The target is a Crp/Fnr family transcriptional regulator from Pseudomonadota.

Target sequence: MISFDKLMFVNNELIKPETFEGYPVGGAMLMNHRKSQESGGDKDFAVDLPRRVFRRIKRHAPLPSGQPSKEELTKKLQRFDLFSKLPARVLAELVSAAKVQAFRAGEYIWHHNEADRRVLFIEQGFVKAARRNREGVSRTYGLYGPGDSMGIFAIWAGMKYPTDAVAMNDGMTGIFIDTDAMLKFAEKYPRLAGPLRIEIGHFTEAFIRKIEIVSAGTVPQRLAVLMTMLIDRYGVDKKGSKARLPITLTLEQISEIVGVRLETVARILSGWKKDGWLTIDANGCHFTRLDKVRELLPD

Starting minibinder: GKARRELAKYYRIQAVRTFKKILLVYLDTGDEEKIKRLKRKVEKYLEELEKVVSPENYDLYELLKMVAEGYIGNIEETLRRRR

Predicted structure:
Amino acid sequence: MISFDKLMFVNNELIKPETFEGYPVGGAMLMNHRKSQESGGDKDFAVDLPRRVFRRIKRHAPLPSGQPSKEELTKKLQRFDLFSKLPARVLAELVSAAKVQAFRAGEYIWHHNEADRRVLFIEQGFVKAARRNREGVSRTYGLYGPGDSMGIFAIWAGMKYPTDAVAMNDGMTGIFIDTDAMLKFAEKYPRLAGPLRIEIGHFTEAFIRKIEIVSAGTVPQRLAVLMTMLIDRYGVDKKGSKARLPITLTLEQISEIVGVRLETVARILSGWKKDGWLTIDANGCHFTRLDKVRELLPD
Amino acid sequence: GKARRELAKYYRIQAVRTFKKILLVYLDTGDEEKIKRLKRKVEKYLEELEKVVSPENYDLYELLKMVAEGYIGNIEETLRRRR
């Protein structure tokens, strides 16, 4: 097992609320687009909030209170593009069929070909879409983070899940809505057609992102494509050639995404660290030379 | 080599984009004739992709094919039932 894993993944601690702060202190947030500071007690999900701090320790242990109130769930759902322009009264009908659930790293959210259909809206943490090939080797086909949804077209097209969904970190948290409830809601509210077109785009873009990575060429090029995509989608504290990735990936996870041997990934990333392109601490992976990473991108 | 990778990339992207059009047509109108025409394009892109896909990326080809064929088949069955 190689050292990059260890550096990134003293990881339960990098993800703890103060450290992860998927809403980095100072105003940059994974899901918000404002620079104002955090809110207290995690109540302001739809606004500029560094306050929702992701605690690593016992993330899978239930909080004493259970499910959020219906008002809190409505606010959480409104953070997602699919629902952001819907009146709260309309969303209240859907909220009755929604449940929040947290997961440990490596825990299956669903398996491919499962008949139990749910739509997942990711609130915190990351999920991989993965599948074992005929040789039993795990391959990652999609990465999903806060603000993303999964499973919506399996429902709509009547298909079983094409891939496994696996939590990538402790405390991955999502809002689940039953398939039948979602379909009935969509039938009642035809104004969802526009937002559903956007979701079709997001669903198919996951395949395009995977295609770009595996088509990039050399391993340094594949890693550059992956890291710039992650920074573009989930990066915080972005300033020039600097940014922070608030999630850490293990070398095994990176190897599964870029489709190359773990040892090769390790060697290249160790070189980037030695060359001062990135550092790793309790607050995540800090890129300081994204210009160098971008120079590796395929033409 | 590089030429083979670029050709495989092209066919993969075209297959995904054409599949996206099928989903949009289904959402907007359910026009069966347009969906059949687009389905033939997806099938052609996947046939060409198979000829050039490298062994290490065959898993992605299989997944794309399975997803496209499964979703399109279910869409066609759903539209058939509505008639």

Every structure and effect described here is a computational prediction, and none has been checked in the lab.

## Variant 1: L24R

The starting design is the first template. Its L24, on helix 1, lies against target R197 and I200. With L24R, the design ranks far lower, and the change is dropped. No reliable complex emerges, so there are no new contacts to read. Arginine probably takes away a nonpolar partner for I200 while putting a positive charge beside R197.

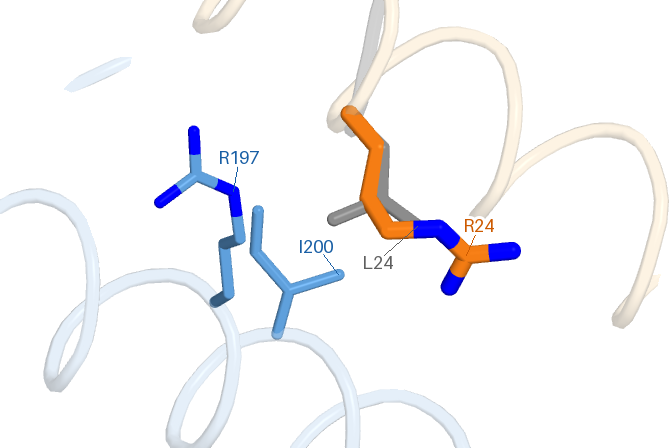
L24R overlaid on the template's pose near target R197 and I200, with the old side chain gray, the new one orange and target residues blue. Only one of the repeated predictions is pictured each time, with dashes for its possible hydrogen bonds; the text follows the consensus of the predictions, so the two can differ.

## Variant 2: L23V and D59T

Binder L23, on helix 1, touches target I200 and F203, while binder D59, on helix 3, hydrogen-bonds to target N133 and forms a salt bridge with R139. Together, L23V and D59T are predicted to impair binding severely, and neither is kept. The binder's placement becomes uncertain. Valine may be too short for the hydrophobic patch, and threonine cannot form the salt bridge, so either change could be responsible.

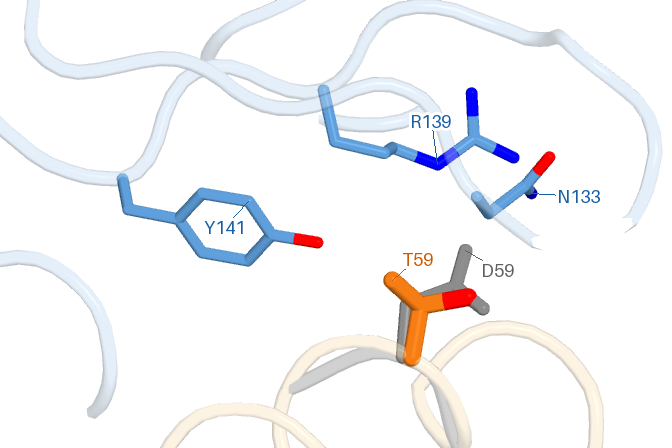
D59T overlaid on the template's pose, with target N133, R139 and Y141.

## Variant 3: K20L and D28W

On binder helix 1, K20 rests against target T204, and D28 pairs with the charge of target R197. Predicted affinity falls sharply with K20L and D28W, so the template stands. No dependable binding mode is found. Trading a salt bridge for a bulky indole is a plausible cause, but its effect cannot be separated from the loss of the lysine.

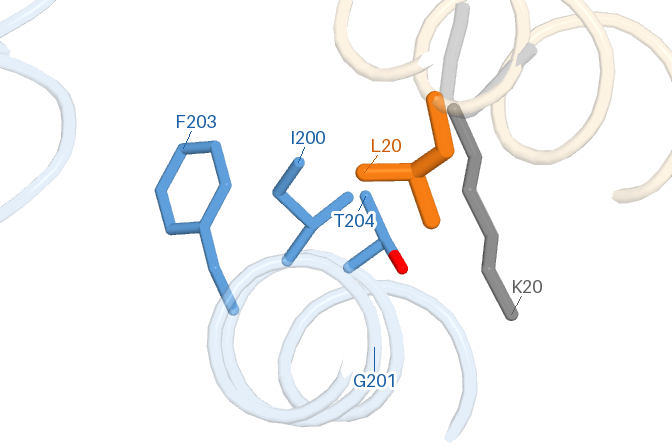
K20L overlaid on the template's pose, beside target I200, G201, F203 and T204.

## Variant 4: L63F

Binder L63 points from helix 3 toward target Y141, P162 and T163. The L63F variant ranks far higher and becomes the template.

The phenylalanine keeps Y141 and T163 and reaches target F207 in place of P162. Elsewhere, binder I13 picks up target I208 and binder F19 picks up target T204, while binder V67 leaves P162. The larger, flat side chain probably fills the space between two target aromatics better than leucine does, and may help helix 1 settle too.

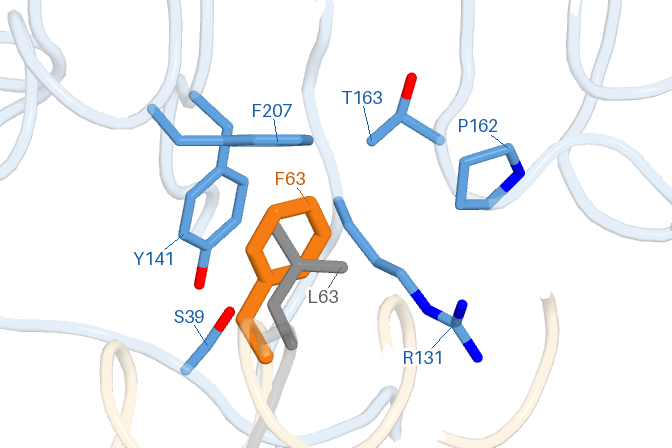
L63F among target R131, Y141, P162, T163 and F207.

## Variant 5: L27E

Binder L27, late in helix 1, sits against target L196, R197 and I200. Predicted binding is much weaker with L27E, which is discarded. The binder can no longer be placed with confidence. Glutamate could in principle pair with R197, but the patch is largely hydrophobic, and burying a carboxylate there likely costs more than the pairing returns.

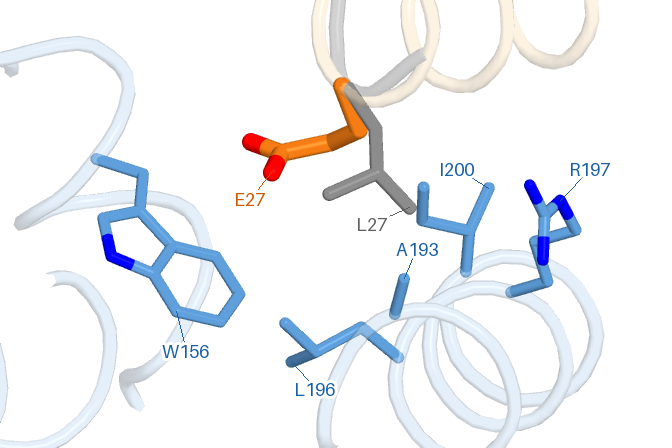
L27E overlaid on the template's pose, with target W156, A193, L196, R197 and I200.

## Variant 6: L27F

L27F puts an aromatic ring in place of the same leucine, next to target L196, R197 and I200. The ranking is essentially unchanged, and the template keeps leucine. The ring holds those partners and adds target W156. Binder L64 also gains target I211, while binder Y71 loses target A154. The patch seems to accept a larger nonpolar residue without rewarding it.

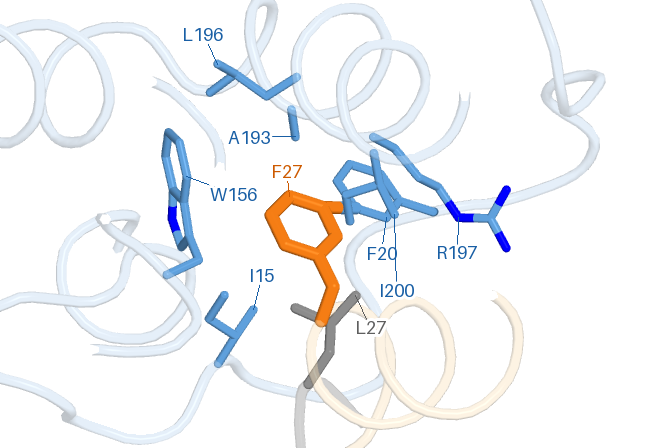
L27F with nearby target residues, including W156, L196, R197 and I200.

## Variant 7: Y26F

Binder Y26, on helix 1, leans on target W156, and Y26F removes its hydroxyl. Predicted affinity holds about level, so tyrosine stays. The ring still meets W156, and binder R5 gains a contact with target S215. This suggests that the hydroxyl contributes little here.

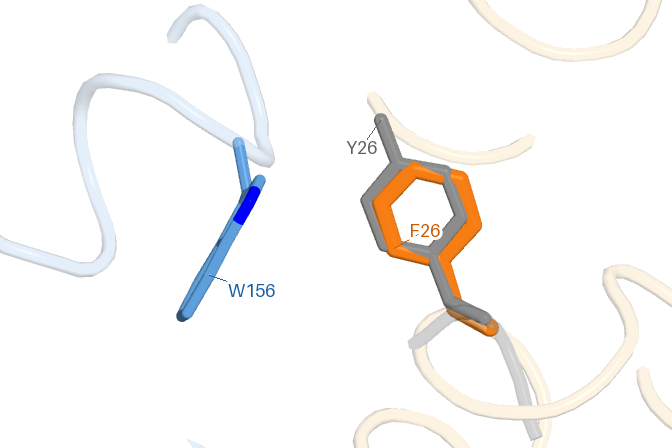
Y26F beside target W156.

## Variant 8: A68F

Binder A68, on helix 3, has no consistent contact with the target. A68F is predicted to improve binding and joins L63F in the template.

The new phenylalanine has no consistent target partner in this variant either, so contacts do not explain the gain. It might fill space between the binder's helices and steady the binding face, but that is conjecture.

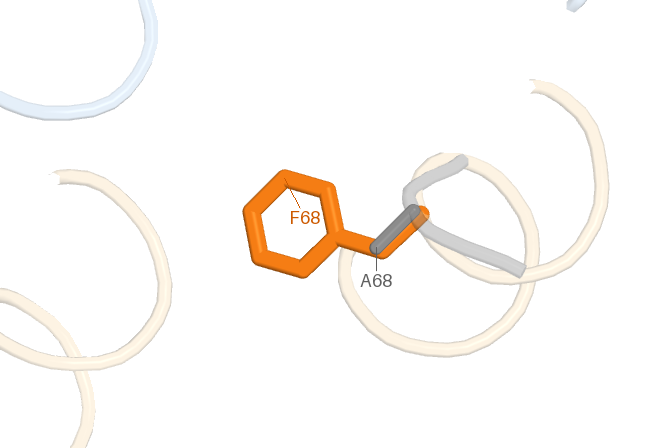
A68F, with no target residue near enough to be shown.

## Variant 9: L27F

L27F is now made on the template carrying F68, where binder L27 touches target W156, L196, R197 and I200. Again the variant ranks about the same and is not adopted. Phenylalanine extends the contacts to target A193, and binder N74 gains a hydrogen bond to the backbone of target A157, but binder L60 loses target V214. These small shifts may offset each other.

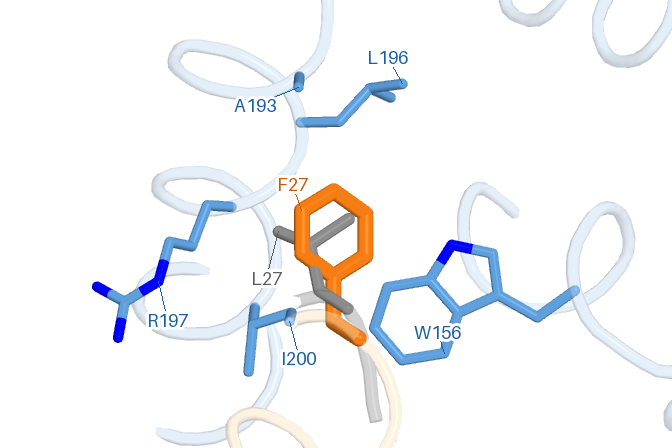
L27F against target W156, A193, L196, R197 and I200.

## Variant 10: K44R

Binder K44 lies on helix 2 and makes no lasting target contact. K44R leaves predicted binding about where it was and is not carried forward. Arginine does not engage the target either, and keeping the same charge away from the interface presumably alters little.

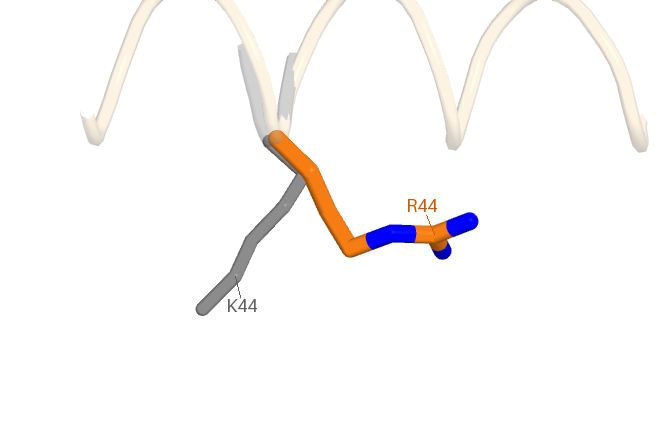
K44R, with no target residue within drawing range.

## Variant 11: R82L

Binder R82, at the end of helix 3, has no regular partner on the target. With R82L the design ranks level with the template, which is retained. The leucine touches target K6, binder E62 meets target Y23, and binder M66 meets target F20 and Y23. These residues lie outside the main site, so the contacts may reflect a shifted pose that offers no net advantage.

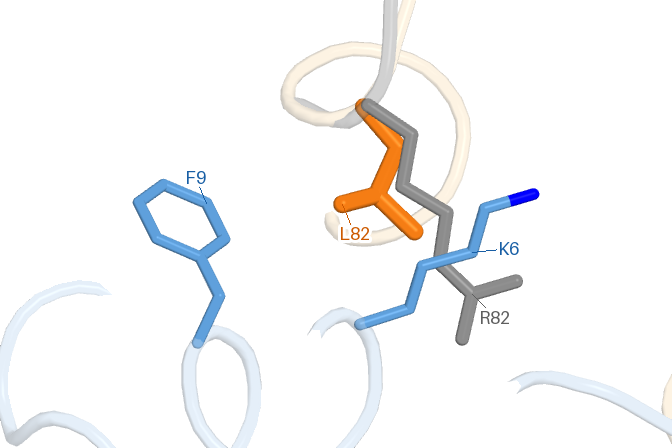
R82L near target K6 and F9, with the previous binder overlaid on the new pose.

## Variant 12: L24F and E62T

Binder L24 contacts target R197 and I200, and binder E62, on helix 3, forms a salt bridge with target R134. The combination of L24F and E62T ranks far worse and is rejected.

F24 keeps the leucine's partners, whereas T62 loses hold of the target. Binder L60 leaves target V214, and binder N74 trades contact with target M159 for a hydrogen bond to the A157 backbone. The lost salt bridge could explain the drop, as could an awkward fit of the ring at position 24. Neither change is tried alone.

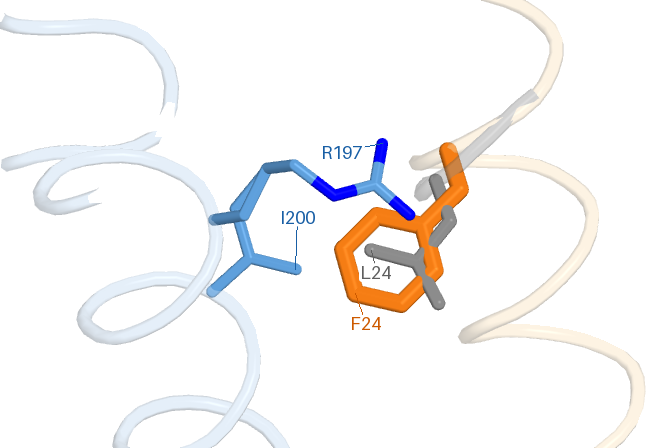
L24F next to target R197 and I200.

## Variant 13: L27Y

L27Y brings a ring with a hydroxyl to the spot where leucine meets target W156, L196, R197 and I200. Predicted affinity hardly moves, and the template is unchanged.

Tyrosine hydrogen-bonds to the backbone of target A193 and keeps the leucine's partners except W156. Binder D28 gains packing against R197, while binder L60 and Y71 lose target V214 and A154, respectively. The hydrogen bond may only repay the cost of removing water from the hydroxyl. Unlike glutamate, tyrosine still offers a broad nonpolar surface, which probably explains why it is tolerated.

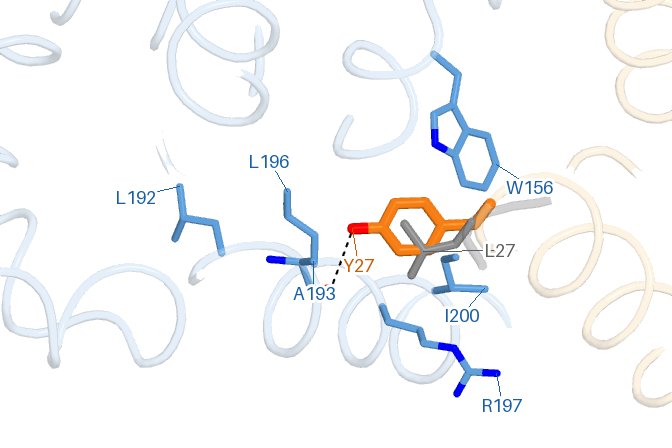
L27Y among target W156, L192, A193, L196, R197 and I200.

## Variant 14: L64V

Binder L64, on helix 3, lies against target F207. L64V ranks lower, so leucine remains. Valine still touches F207, and no lost partner accounts for the result. Being shorter and β-branched, it may pack less snugly and favor the helix less.

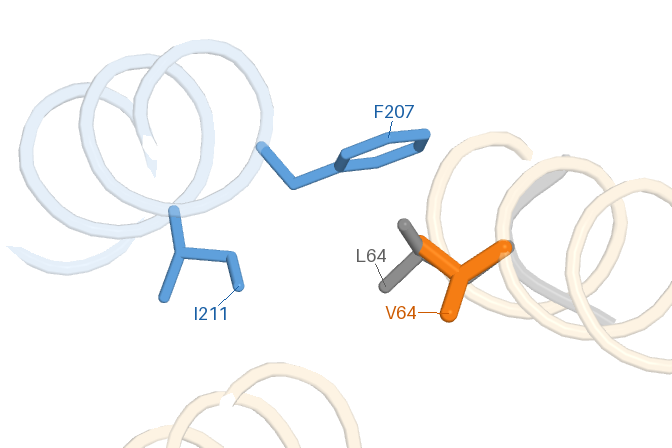
L64V near target F207 and I211.

## Variant 15: R5L

Binder R5, early in helix 1, touches target G217. R5L makes no appreciable difference to predicted binding and is left out. Leucine contacts target S215 instead, suggesting that this edge of the interface does not depend on a positive charge at position 5.

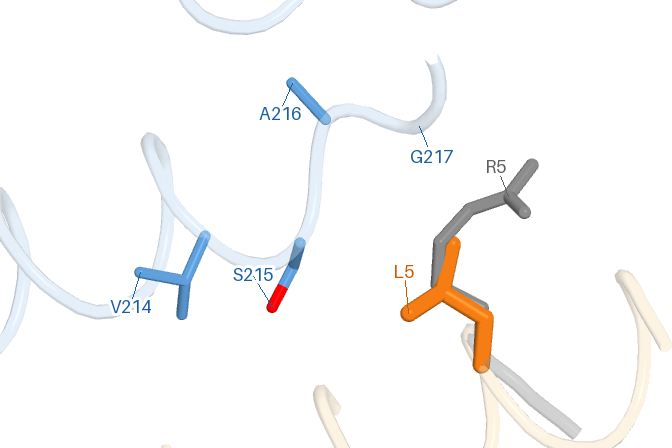
R5L beside target V214, S215, A216 and G217.

## Variant 16: R12H and L27F

On helix 1, binder R12 touches target I211 and hydrogen-bonds to S215, while binder L27 meets target W156, L196, R197 and I200. With R12H and L27F together, predicted affinity rises, and both enter the template.

H12 keeps I211 but loses the hydrogen bond, and F27 adds target A193. Binder E56 gains a salt bridge with target R222, binder L64 reaches I211, and binder L60 loses target V214. L27F alone is neutral on this same template in variant 9, which points to R12H, either by itself or in cooperation with the ring. The more compact histidine may let neighboring parts of the binder sit closer.

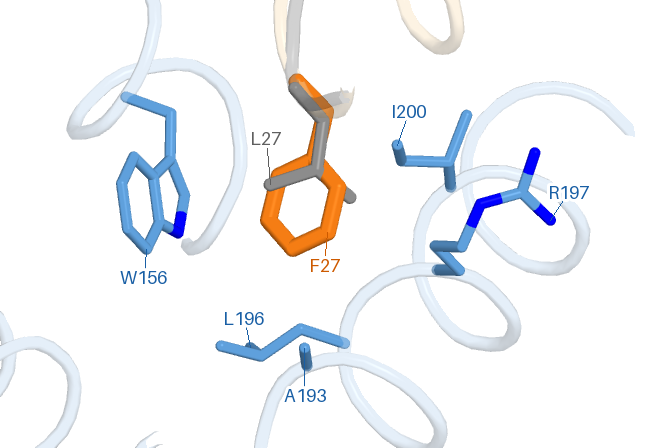
L27F with target W156, A193, L196, R197 and I200, the previous binder overlaid on the new pose.

## What the predictions favor

Variant 16 is the best design overall. It carries R12H, L27F, L63F and A68F, and ranks far higher than the start.

Final sequence: GKARRELAKYYHIQAVRTFKKILLVYFDTGDEEKIKRLKRKVEKYLEELEKVVSPENYDLYEFLKMVFEGYIGNIEETLRRRR

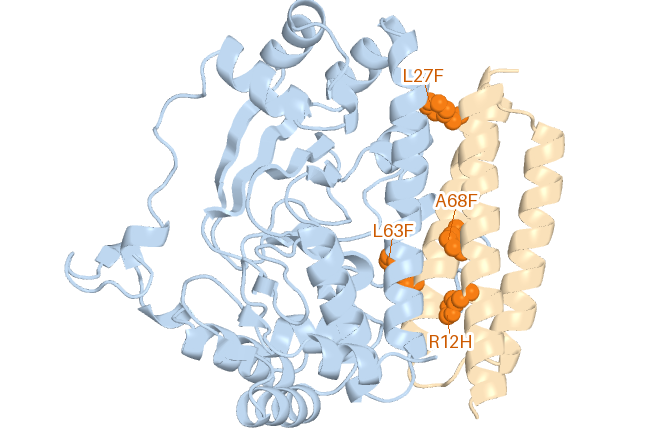
The final complex, with the target pale blue, the binder pale orange and side chains that differ from the start as orange spheres.

The predictions favor a hydrophobic face built from binder helices 1 and 3. On helix 1, I13, V16, F19, L23, L24 and F27 follow the target's helical stretch from A193 to I211. On helix 3, L60 and F63 cover target Y141, while L64, V67 and, in the final model, F68 meet target F207. Binder Y71 covers the area around target F153. The clearest preferences are phenylalanine at binder positions 63 and 68, and leucine over valine at 64. Position 27 accepts leucine, phenylalanine or tyrosine, and histidine is favored at 12, at least alongside F27.

Around this core, binder K9, D28, E56 and D59 form modelled salt bridges with target E212, R197, R222 and R139, respectively. Variants that remove binder D28, D59 or E62 rank far lower, though each carries a second change (K20L, L23V or L24F), so keeping both original residues of each pair is the cautious choice. The predictions argue most directly against putting charge into the hydrophobic face, as with arginine at binder position 24 or glutamate at 27.